Substitutions in an antibody against a mechanosensitive channel

The target is the small-conductance mechanosensitive channel from Pseudomonadota, possibly just one domain: MVIPNRKIVGEILHNYGPIRQLNIVVEVAYGTDINVTLGLIAEILHASSRVLQNPAPVCGVSRLAESGIAISITPWVNVPDYVAAVNEVNKTILERFSAHGIVIPVPQREVKMLG

The starting antibody Fv, numbered sequentially along each chain: VH: QVQLQQSGAELVKPGASVKLSCKASGYTFDDRRMYWVKQRPGQGLEWIGEINPDRGQSNFNEKFKSKATLTVDKSSSTAYMQLSSLTSEDSAVYYCTRYTFTQYWGQGTLVTVSA VL: DIQMTQSPASLSVSVGETVTITCRASENVMYALAWYQQKQGKSPQLLVYAAAFKADGVPSRFSGSGSGTQYSLKINSLQSEDFGSYYCQHYLGPPGTFGGGTKLEIK

Predicted structure:
Amino acid sequence: MVIPNRKIVGEILHNYGPIRQLNIVVEVAYGTDINVTLGLIAEILHASSRVLQNPAPVCGVSRLAESGIAISITPWVNVPDYVAAVNEVNKTILERFSAHGIVIPVPQREVKMLG
Amino acid sequence: QVQLQQSGAELVKPGASVKLSCKASGYTFDDRRMYWVKQRPGQGLEWIGEINPDRGQSNFNEKFKSKATLTVDKSSSTAYMQLSSLTSEDSAVYYCTRYTFTQYWGQGTLVTVSA
Amino acid sequence: DIQMTQSPASLSVSVGETVTITCRASENVMYALAWYQQKQGKSPQLLVYAAAFKADGVPSRFSGSGSGTQYSLKINSLQSEDFGSYYCQHYLGPPGTFGGGTKLEIK
């Protein structure tokens, strides 16, 4: 995660109204092509009108979790847009990942099929 | 069914200003950034600048920052680009387009700057 | 700004040949890269986005690849309708700069 410049945060609140950083985490299955996935997320963030482009959006792998690879998605938005931006980014991630075969894993449990 | 319909060709004198329009239909105008591209005869594509139609915030290529101004009219779903202090260097086709993983470009507007 | 250097600038080939066009970015663009086809007198048409995903309706003979600073568009078994100009563009952040273009001419 890129830590934003403290000066930018303070000046943006004065000059452009308050901004705040989203903290979205999505997990993708192990074996996923991460670089292609990050590129798709970059397209999603750049296309959204609610996501600020200055400061530039940031995403990256933040954790190798039990069921998958955690990707942190931390763009900036105007404060009044916070809830709408979270909702829209999450929805678009679900839609685009499904369209591109990127799997968001469920919690993993070993199950023996009886059949 | 997404369409970007651009205004007609312009013949203008050096030093004047021109305002080009791009009317969007077939999607929610406020949800997607739009950008403008310049193409001089027989030459490549240049990214001019983009606009957030929800907030009216713009980002520009530094080359065009003093040349172009971007605005929107949400009620008519129309984006505008004003070009100022025209010279022969500004004679080009200008496209509007939006960011997406599917193709949505306007048909282009020819601007000819002639004494 | 991220600069895109595209090569070759022009290429003269026969129908049925395989063509590869390359783009080099001055910085890592993290797969945020598109390829466009432009026929004379027409708007650009998206071929590939996210470096490797084909846009709707794009023939299977087109494919994109690459990573980091180097990306390629490959056209297998070239068809007569494929001649025109080709451009890459990054969209990692503004400005979303284009490559200089490749004019593909049929021999």

Every structure and binding outcome here is a prediction from a modelled interface, not a measurement.

1. Q: In the first trial, do heavy-chain R32K and light-chain G93N compromise binding? A: No, predicted binding is intact, and the starting design stays. Heavy-chain R32 only grazes the target's A47, S49 and E88, while lysine keeps the charge and settles against A47. The light-chain asparagine merely brushes target H46 and Q53. Both positions seem peripheral enough to tolerate these substitutions.

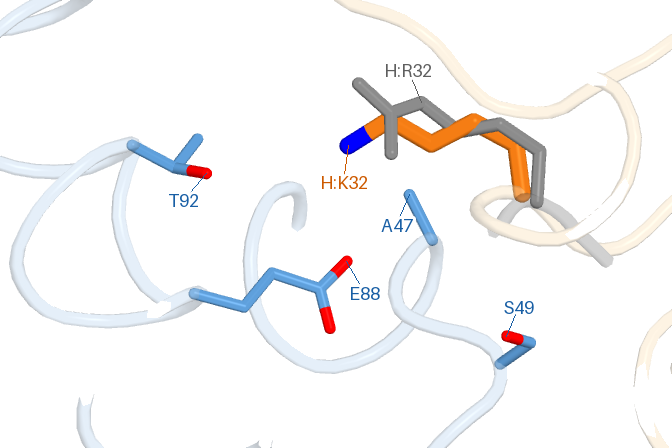
Heavy-chain R32K near target A47, S49 and E88, with the old side chain gray, the new one orange and target residues blue. Dashes in these pictures mark polar contacts in a single prediction; the discussion ignores those that don't recur across predictions.

2. Q: If the best design so far acquires heavy-chain R33K, Y99G and Q103K, which way does binding move? A: Sharply downward, by prediction, with no reliable bound structure. Heavy-chain R33 originally hydrogen-bonds to the target backbone at H46, S48 and V51, a network that lysine's lone amino group probably cannot reproduce. Glycine removes the heavy-chain Y99 ring from target H46 and A47, while heavy-chain Q103 has no lasting contact to lose. The blame cannot be divided.

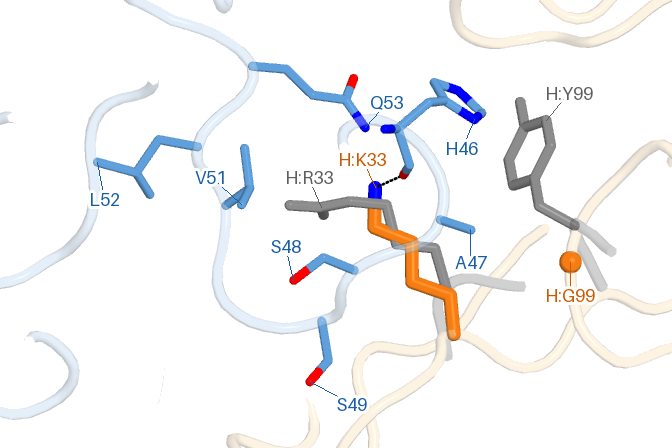
Heavy-chain R33K and Y99G beside target H46, A47, S48 and V51.

3. Q: Does the variant with heavy-chain Y99D and F101V and light-chain M30Y gain or lose affinity? A: It loses predicted affinity. The aspartate still meets target A47 but gives up the tyrosine's packing and hydrogen bond with H46. Valine hardly reaches target E43, whereas phenylalanine rests on both E43 and R96. Light-chain position 30 makes only glancing contact either way, so the shortened heavy-chain side chains are the likelier cause.

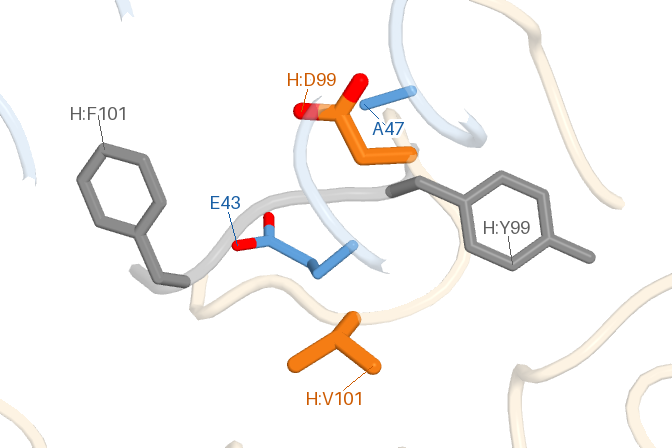
Heavy-chain F101V and Y99D near target E43 and A47, with the old binder laid onto the new pose.

4. Q: Would light-chain Y31F strengthen the grip on the target? A: No, modelled binding stays roughly where it is. The ring keeps target N35 and trades V36 for L38 and G39. The tyrosine makes no hydrogen bond to the target, which may be why its hydroxyl is dispensable.

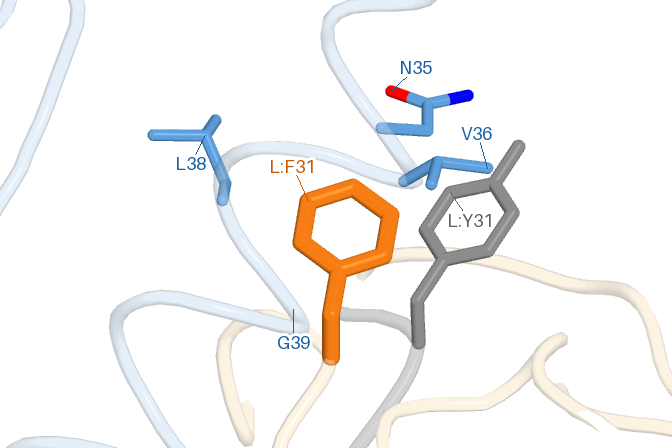
Light-chain Y31F beside target N35, V36, L38 and G39.

5. Q: Should heavy-chain D54S and Y99S and light-chain A50K go into affinity maturation? A: No, they are predicted to undermine binding severely, and no credible complex emerges. Removing heavy-chain D54 should ease repulsion from target D81. However, serine strips the heavy-chain Y99 ring from target H46 and A47, and lysine may crowd the spot where light-chain A50 skims target E43. Either could contribute.

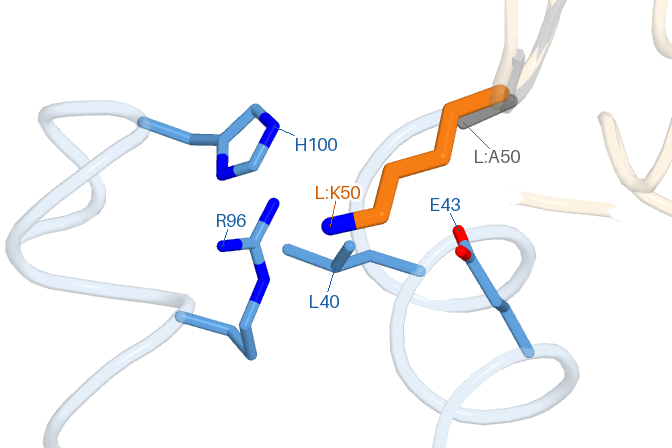
Light-chain A50K near target L40, E43, R96 and H100, with the variant laid onto the earlier design's pose.

6. Q: Are heavy-chain D54Y, R55N and Q57M together affinity-enhancing, affinity-reducing or affinity-neutral? A: Affinity-neutral in the model. Tyrosine replaces the charge repulsion at target D81 with a hydrogen bond and lies against S49, R50 and D81. Meanwhile asparagine forfeits the arginine's salt bridge to target D81, and methionine loses a faint touch on L52. The gains and losses may cancel.

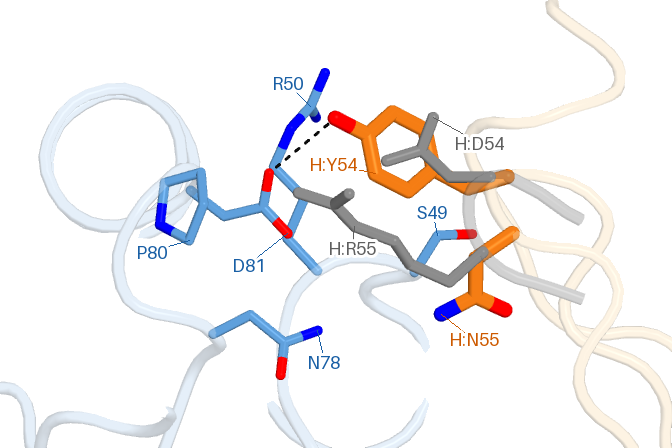
Heavy-chain D54Y and R55N near target S49, R50 and D81.

7. Q: Do heavy-chain D31Y and R33N compromise binding? A: Yes, predicted binding is badly compromised, and the antibody finds no convincing placement. Tyrosine cannot keep the aspartate's salt bridge to target R50, and asparagine is probably too short for the arginine's hydrogen bonds to the target backbone. Both trials replacing heavy-chain R33 collapse, suggesting an anchor, though neither changes it alone.

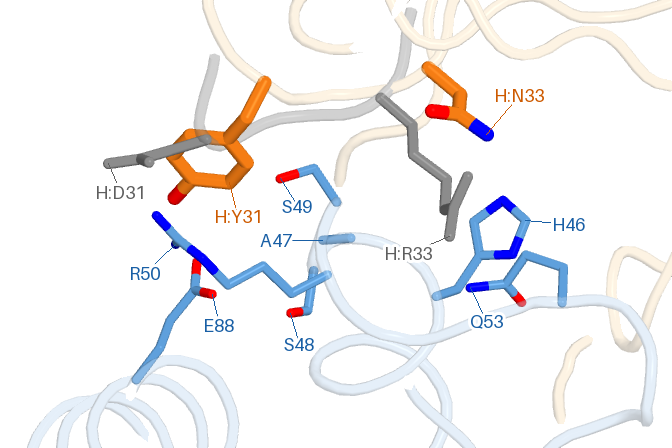
Heavy-chain R33N and D31Y beside target H46, S48, S49 and R50.

8. Q: With light-chain Y49F in the best design so far, where does binding go? A: Probably nowhere; the prediction stays flat. This framework residue loses its hydrogen bond to target H100 but still packs against it, so the ring seems to matter more than the hydroxyl.

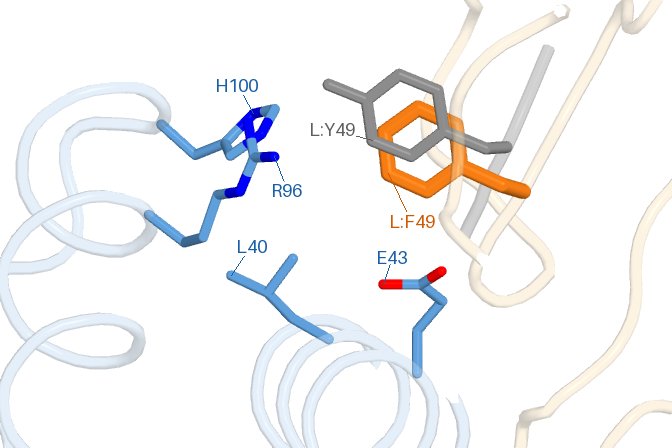
Light-chain Y49F near target L40 and H100.

9. Q: Does the variant with heavy-chain F101L and light-chain Y31I and Y91W gain or lose affinity? A: It is predicted to lose affinity. Leucine still contacts target E43 and R96 but lacks the phenylalanine's backbone hydrogen bond to E43. Isoleucine keeps target N35 and V36 and adds G39, while tryptophan stays on E43 and adds a backbone hydrogen bond to H46. Heavy-chain E50 loses its hydrogen bond to target H46, but that also happens in neutral trials, so the contacts leave the decline largely unexplained.

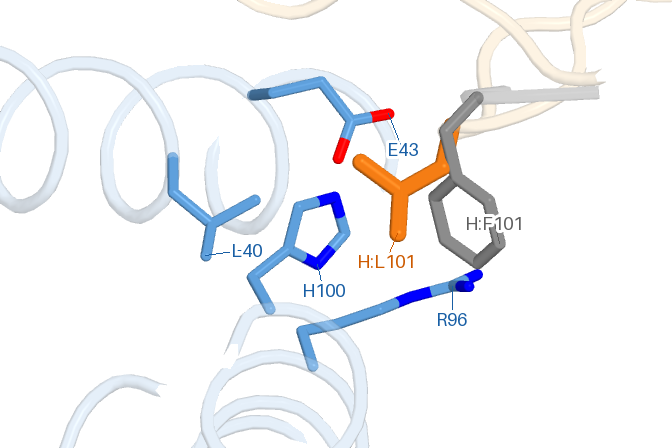
Heavy-chain F101L near target E43 and R96.

10. Q: Would heavy-chain T100F and light-chain A52V strengthen the grip? A: Yes, they strengthen predicted binding, and both are carried forward. Valine reaches target V36, which the alanine does not steadily touch, making a hydrophobic pairing. Phenylalanine, like the threonine before it, only skims target E43, and now also brushes A47. Added nonpolar contact plausibly helps, but neither substitution is tested alone.

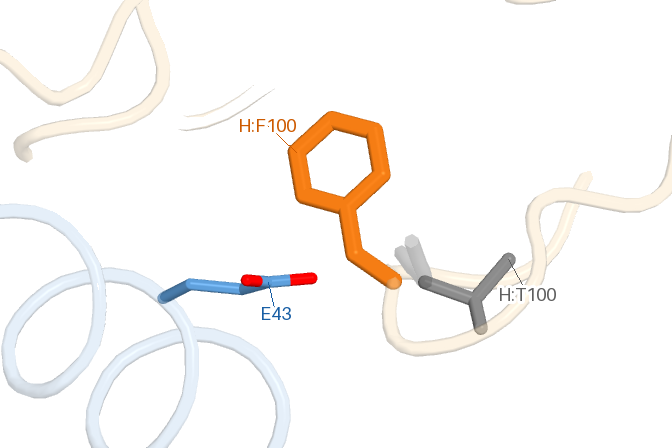
Heavy-chain T100F beside target E43.

11. Q: Should heavy-chain Y99F and F101K go into affinity maturation? A: They are optional; predicted binding seems unaffected, and they are left out. The new phenylalanine keeps a ring on target H46 while shifting from A47 to E43. Lysine retains the backbone hydrogen bond to target E43 and packs against R96 despite their like charges, but stops packing on E43 and I44. Heavy-chain position 101 apparently need not be aromatic.

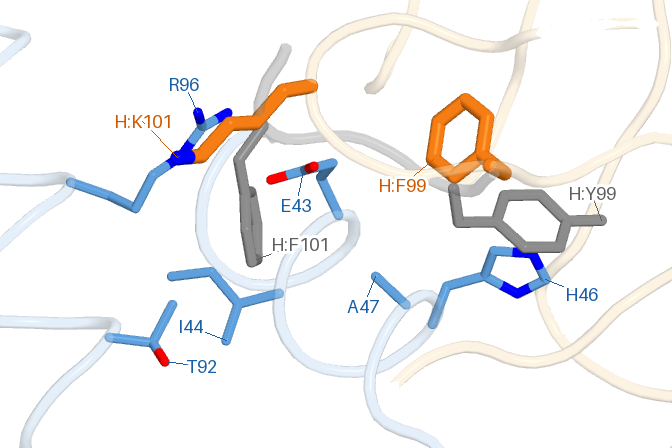
Heavy-chain F101K and Y99F near target E43, H46, A47 and R96.

12. Q: Is light-chain A50P affinity-enhancing, affinity-reducing or affinity-neutral? A: Affinity-reducing, as computed. Alanine lightly touches target G39 and L40, whereas proline sits against H100, and light-chain F53 loses its packing on target L40. Proline's rigid ring may distort this loop enough to displace a useful neighbour.

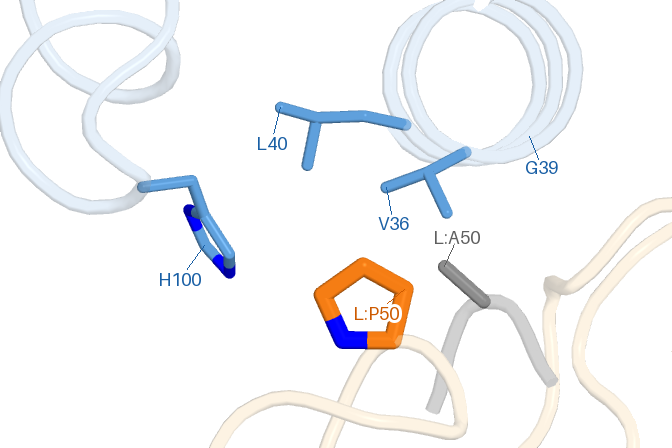
Light-chain A50P near target G39, L40 and H100.

13. Q: Does heavy-chain R32Y compromise binding? A: No, modelled binding holds about level, and the substitution is not kept. In the best design so far, the arginine packs on target A47 and forms a salt bridge with E88. Tyrosine keeps A47 and gains a backbone hydrogen bond to target S49, so the salt bridge looks expendable.

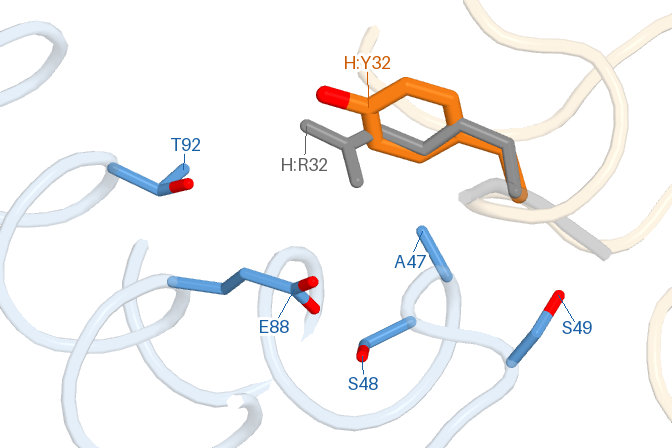
Heavy-chain R32Y beside target A47, S49 and E88.

14. Q: If the best design so far acquires heavy-chain R32H and Q103E and light-chain Y31A, which way does binding move? A: Upward, the model predicts, and all three are carried forward. Histidine gives up target A47 and E88, alanine gives up packing on N35 and V36, and heavy-chain position 103 still makes no steady contact. Heavy-chain D30 and D31 also lose bonds to target S49 and R50. New packing joins heavy-chain E50 to target Q53, and light-chain M30 and S67 to target C59 and N35 respectively. Smaller side chains may let the antibody resettle, but the contacts do not clearly explain the gain.

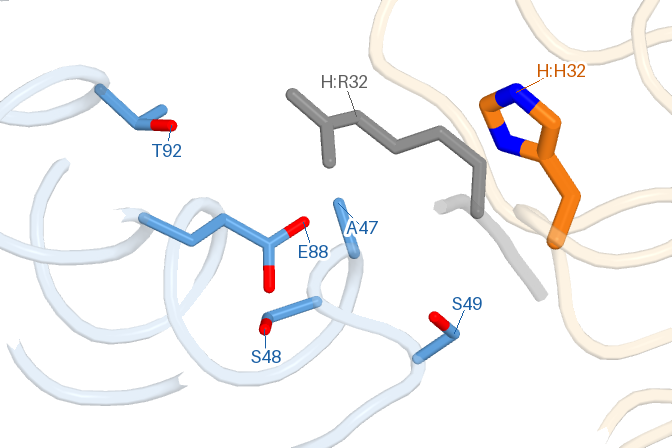
Heavy-chain R32H near target A47, S49 and E88.

15. Q: Does the light-chain Y91S variant gain or lose affinity? A: It gains predicted affinity and becomes the best design so far. Serine gives up the ring's packing on target H46 but keeps the backbone hydrogen bond to it, stays against E43 and adds a hydrogen bond there. Heavy-chain D30 and D31 recover their bonds to target S49 and R50, although some packing elsewhere is lost. A small hydroxyl donor seems to suit the glutamate better than a bulky ring.

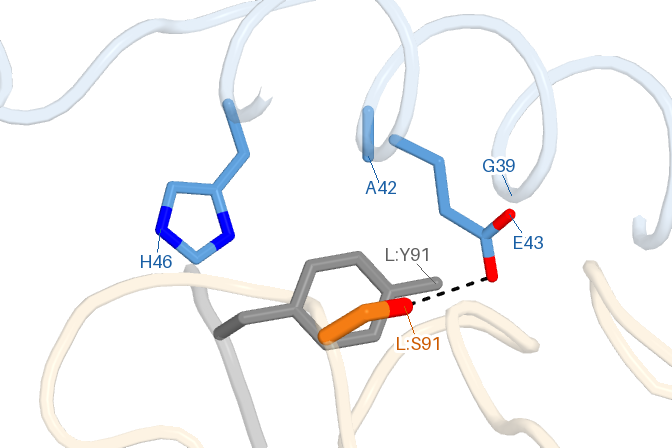
Light-chain Y91S beside target E43 and H46.

16. Q: Would light-chain K54L strengthen the grip? A: No, predicted binding stays about the same, and lysine remains. Either side chain only grazes target H100, probably too lightly for its charge to matter.

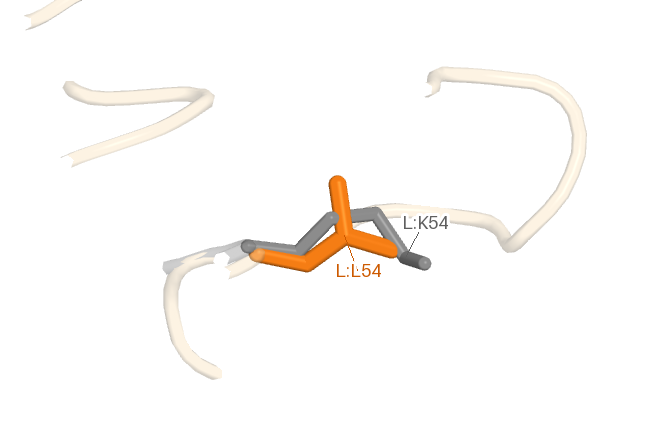
Light-chain K54L, with no target residue close enough to be drawn.

17. Q: Should light-chain M30Y and G93Y go into affinity maturation? A: No, they are predicted to undermine binding greatly. Light-chain position 30 keeps its backbone hydrogen bond with target G39, and position 93 still just brushes target H46 and Q53. Elsewhere, heavy-chain R33 stops packing on target A47 and light-chain Y49 on target L40, while heavy-chain F101 regains target E43. The added bulk may shift the fit, but these modest changes hardly account for so large a drop.

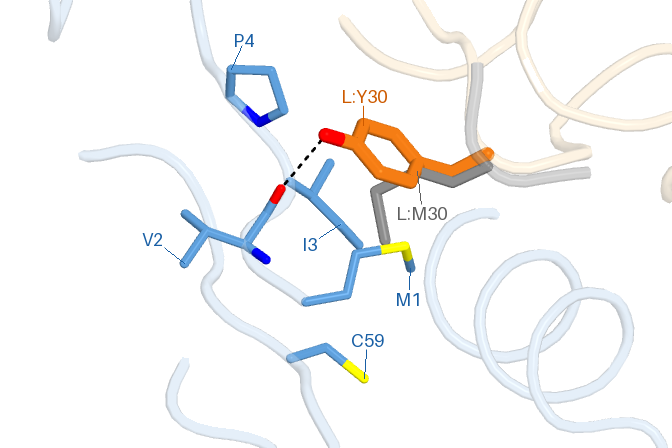
Light-chain M30Y near target M1, V2, I3, P4 and C59.

The overall best design comes from trial 15 and is predicted to bind far better than the start. It carries heavy-chain R32H, T100F and Q103E and light-chain Y31A, A52V and Y91S.

Its sequence: VH: QVQLQQSGAELVKPGASVKLSCKASGYTFDDHRMYWVKQRPGQGLEWIGEINPDRGQSNFNEKFKSKATLTVDKSSSTAYMQLSSLTSEDSAVYYCTRYFFTEYWGQGTLVTVSA VL: DIQMTQSPASLSVSVGETVTITCRASENVMAALAWYQQKQGKSPQLLVYAAVFKADGVPSRFSGSGSGTQYSLKINSLQSEDFGSYYCQHSLGPPGTFGGGTKLEIK

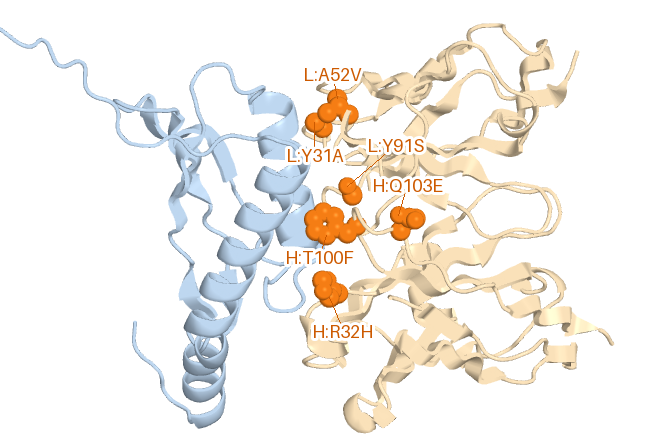
The whole final complex, with the target pale blue, the binder pale orange and side chains that differ from the start as orange spheres.

Against this target, the predictions favor a polar hold on the stretch from H46 to V51. Heavy-chain R33 hydrogen-bonds to that backbone, heavy-chain D31 pairs with target R50, and an aromatic ring at heavy-chain position 99 covers target H46. Beside target E43, they favor a small hydrogen-bond donor at light-chain position 91, with heavy-chain F100 packing on the same glutamate. Target V36, L40 and H100 appear to suit nonpolar or aromatic partners, supplied by light-chain Y49, A50, V52 and F53. Heavy-chain position 32 and light-chain position 54 tolerate the changes tried.

The predictions disfavor proline at light-chain position 50. On evidence from combined substitutions only, they also argue against replacing heavy-chain R33, removing the ring at heavy-chain position 99, using valine or leucine at heavy-chain position 101, and introducing lysine at light-chain position 50, tryptophan at 91, or tyrosine at 30 and 93.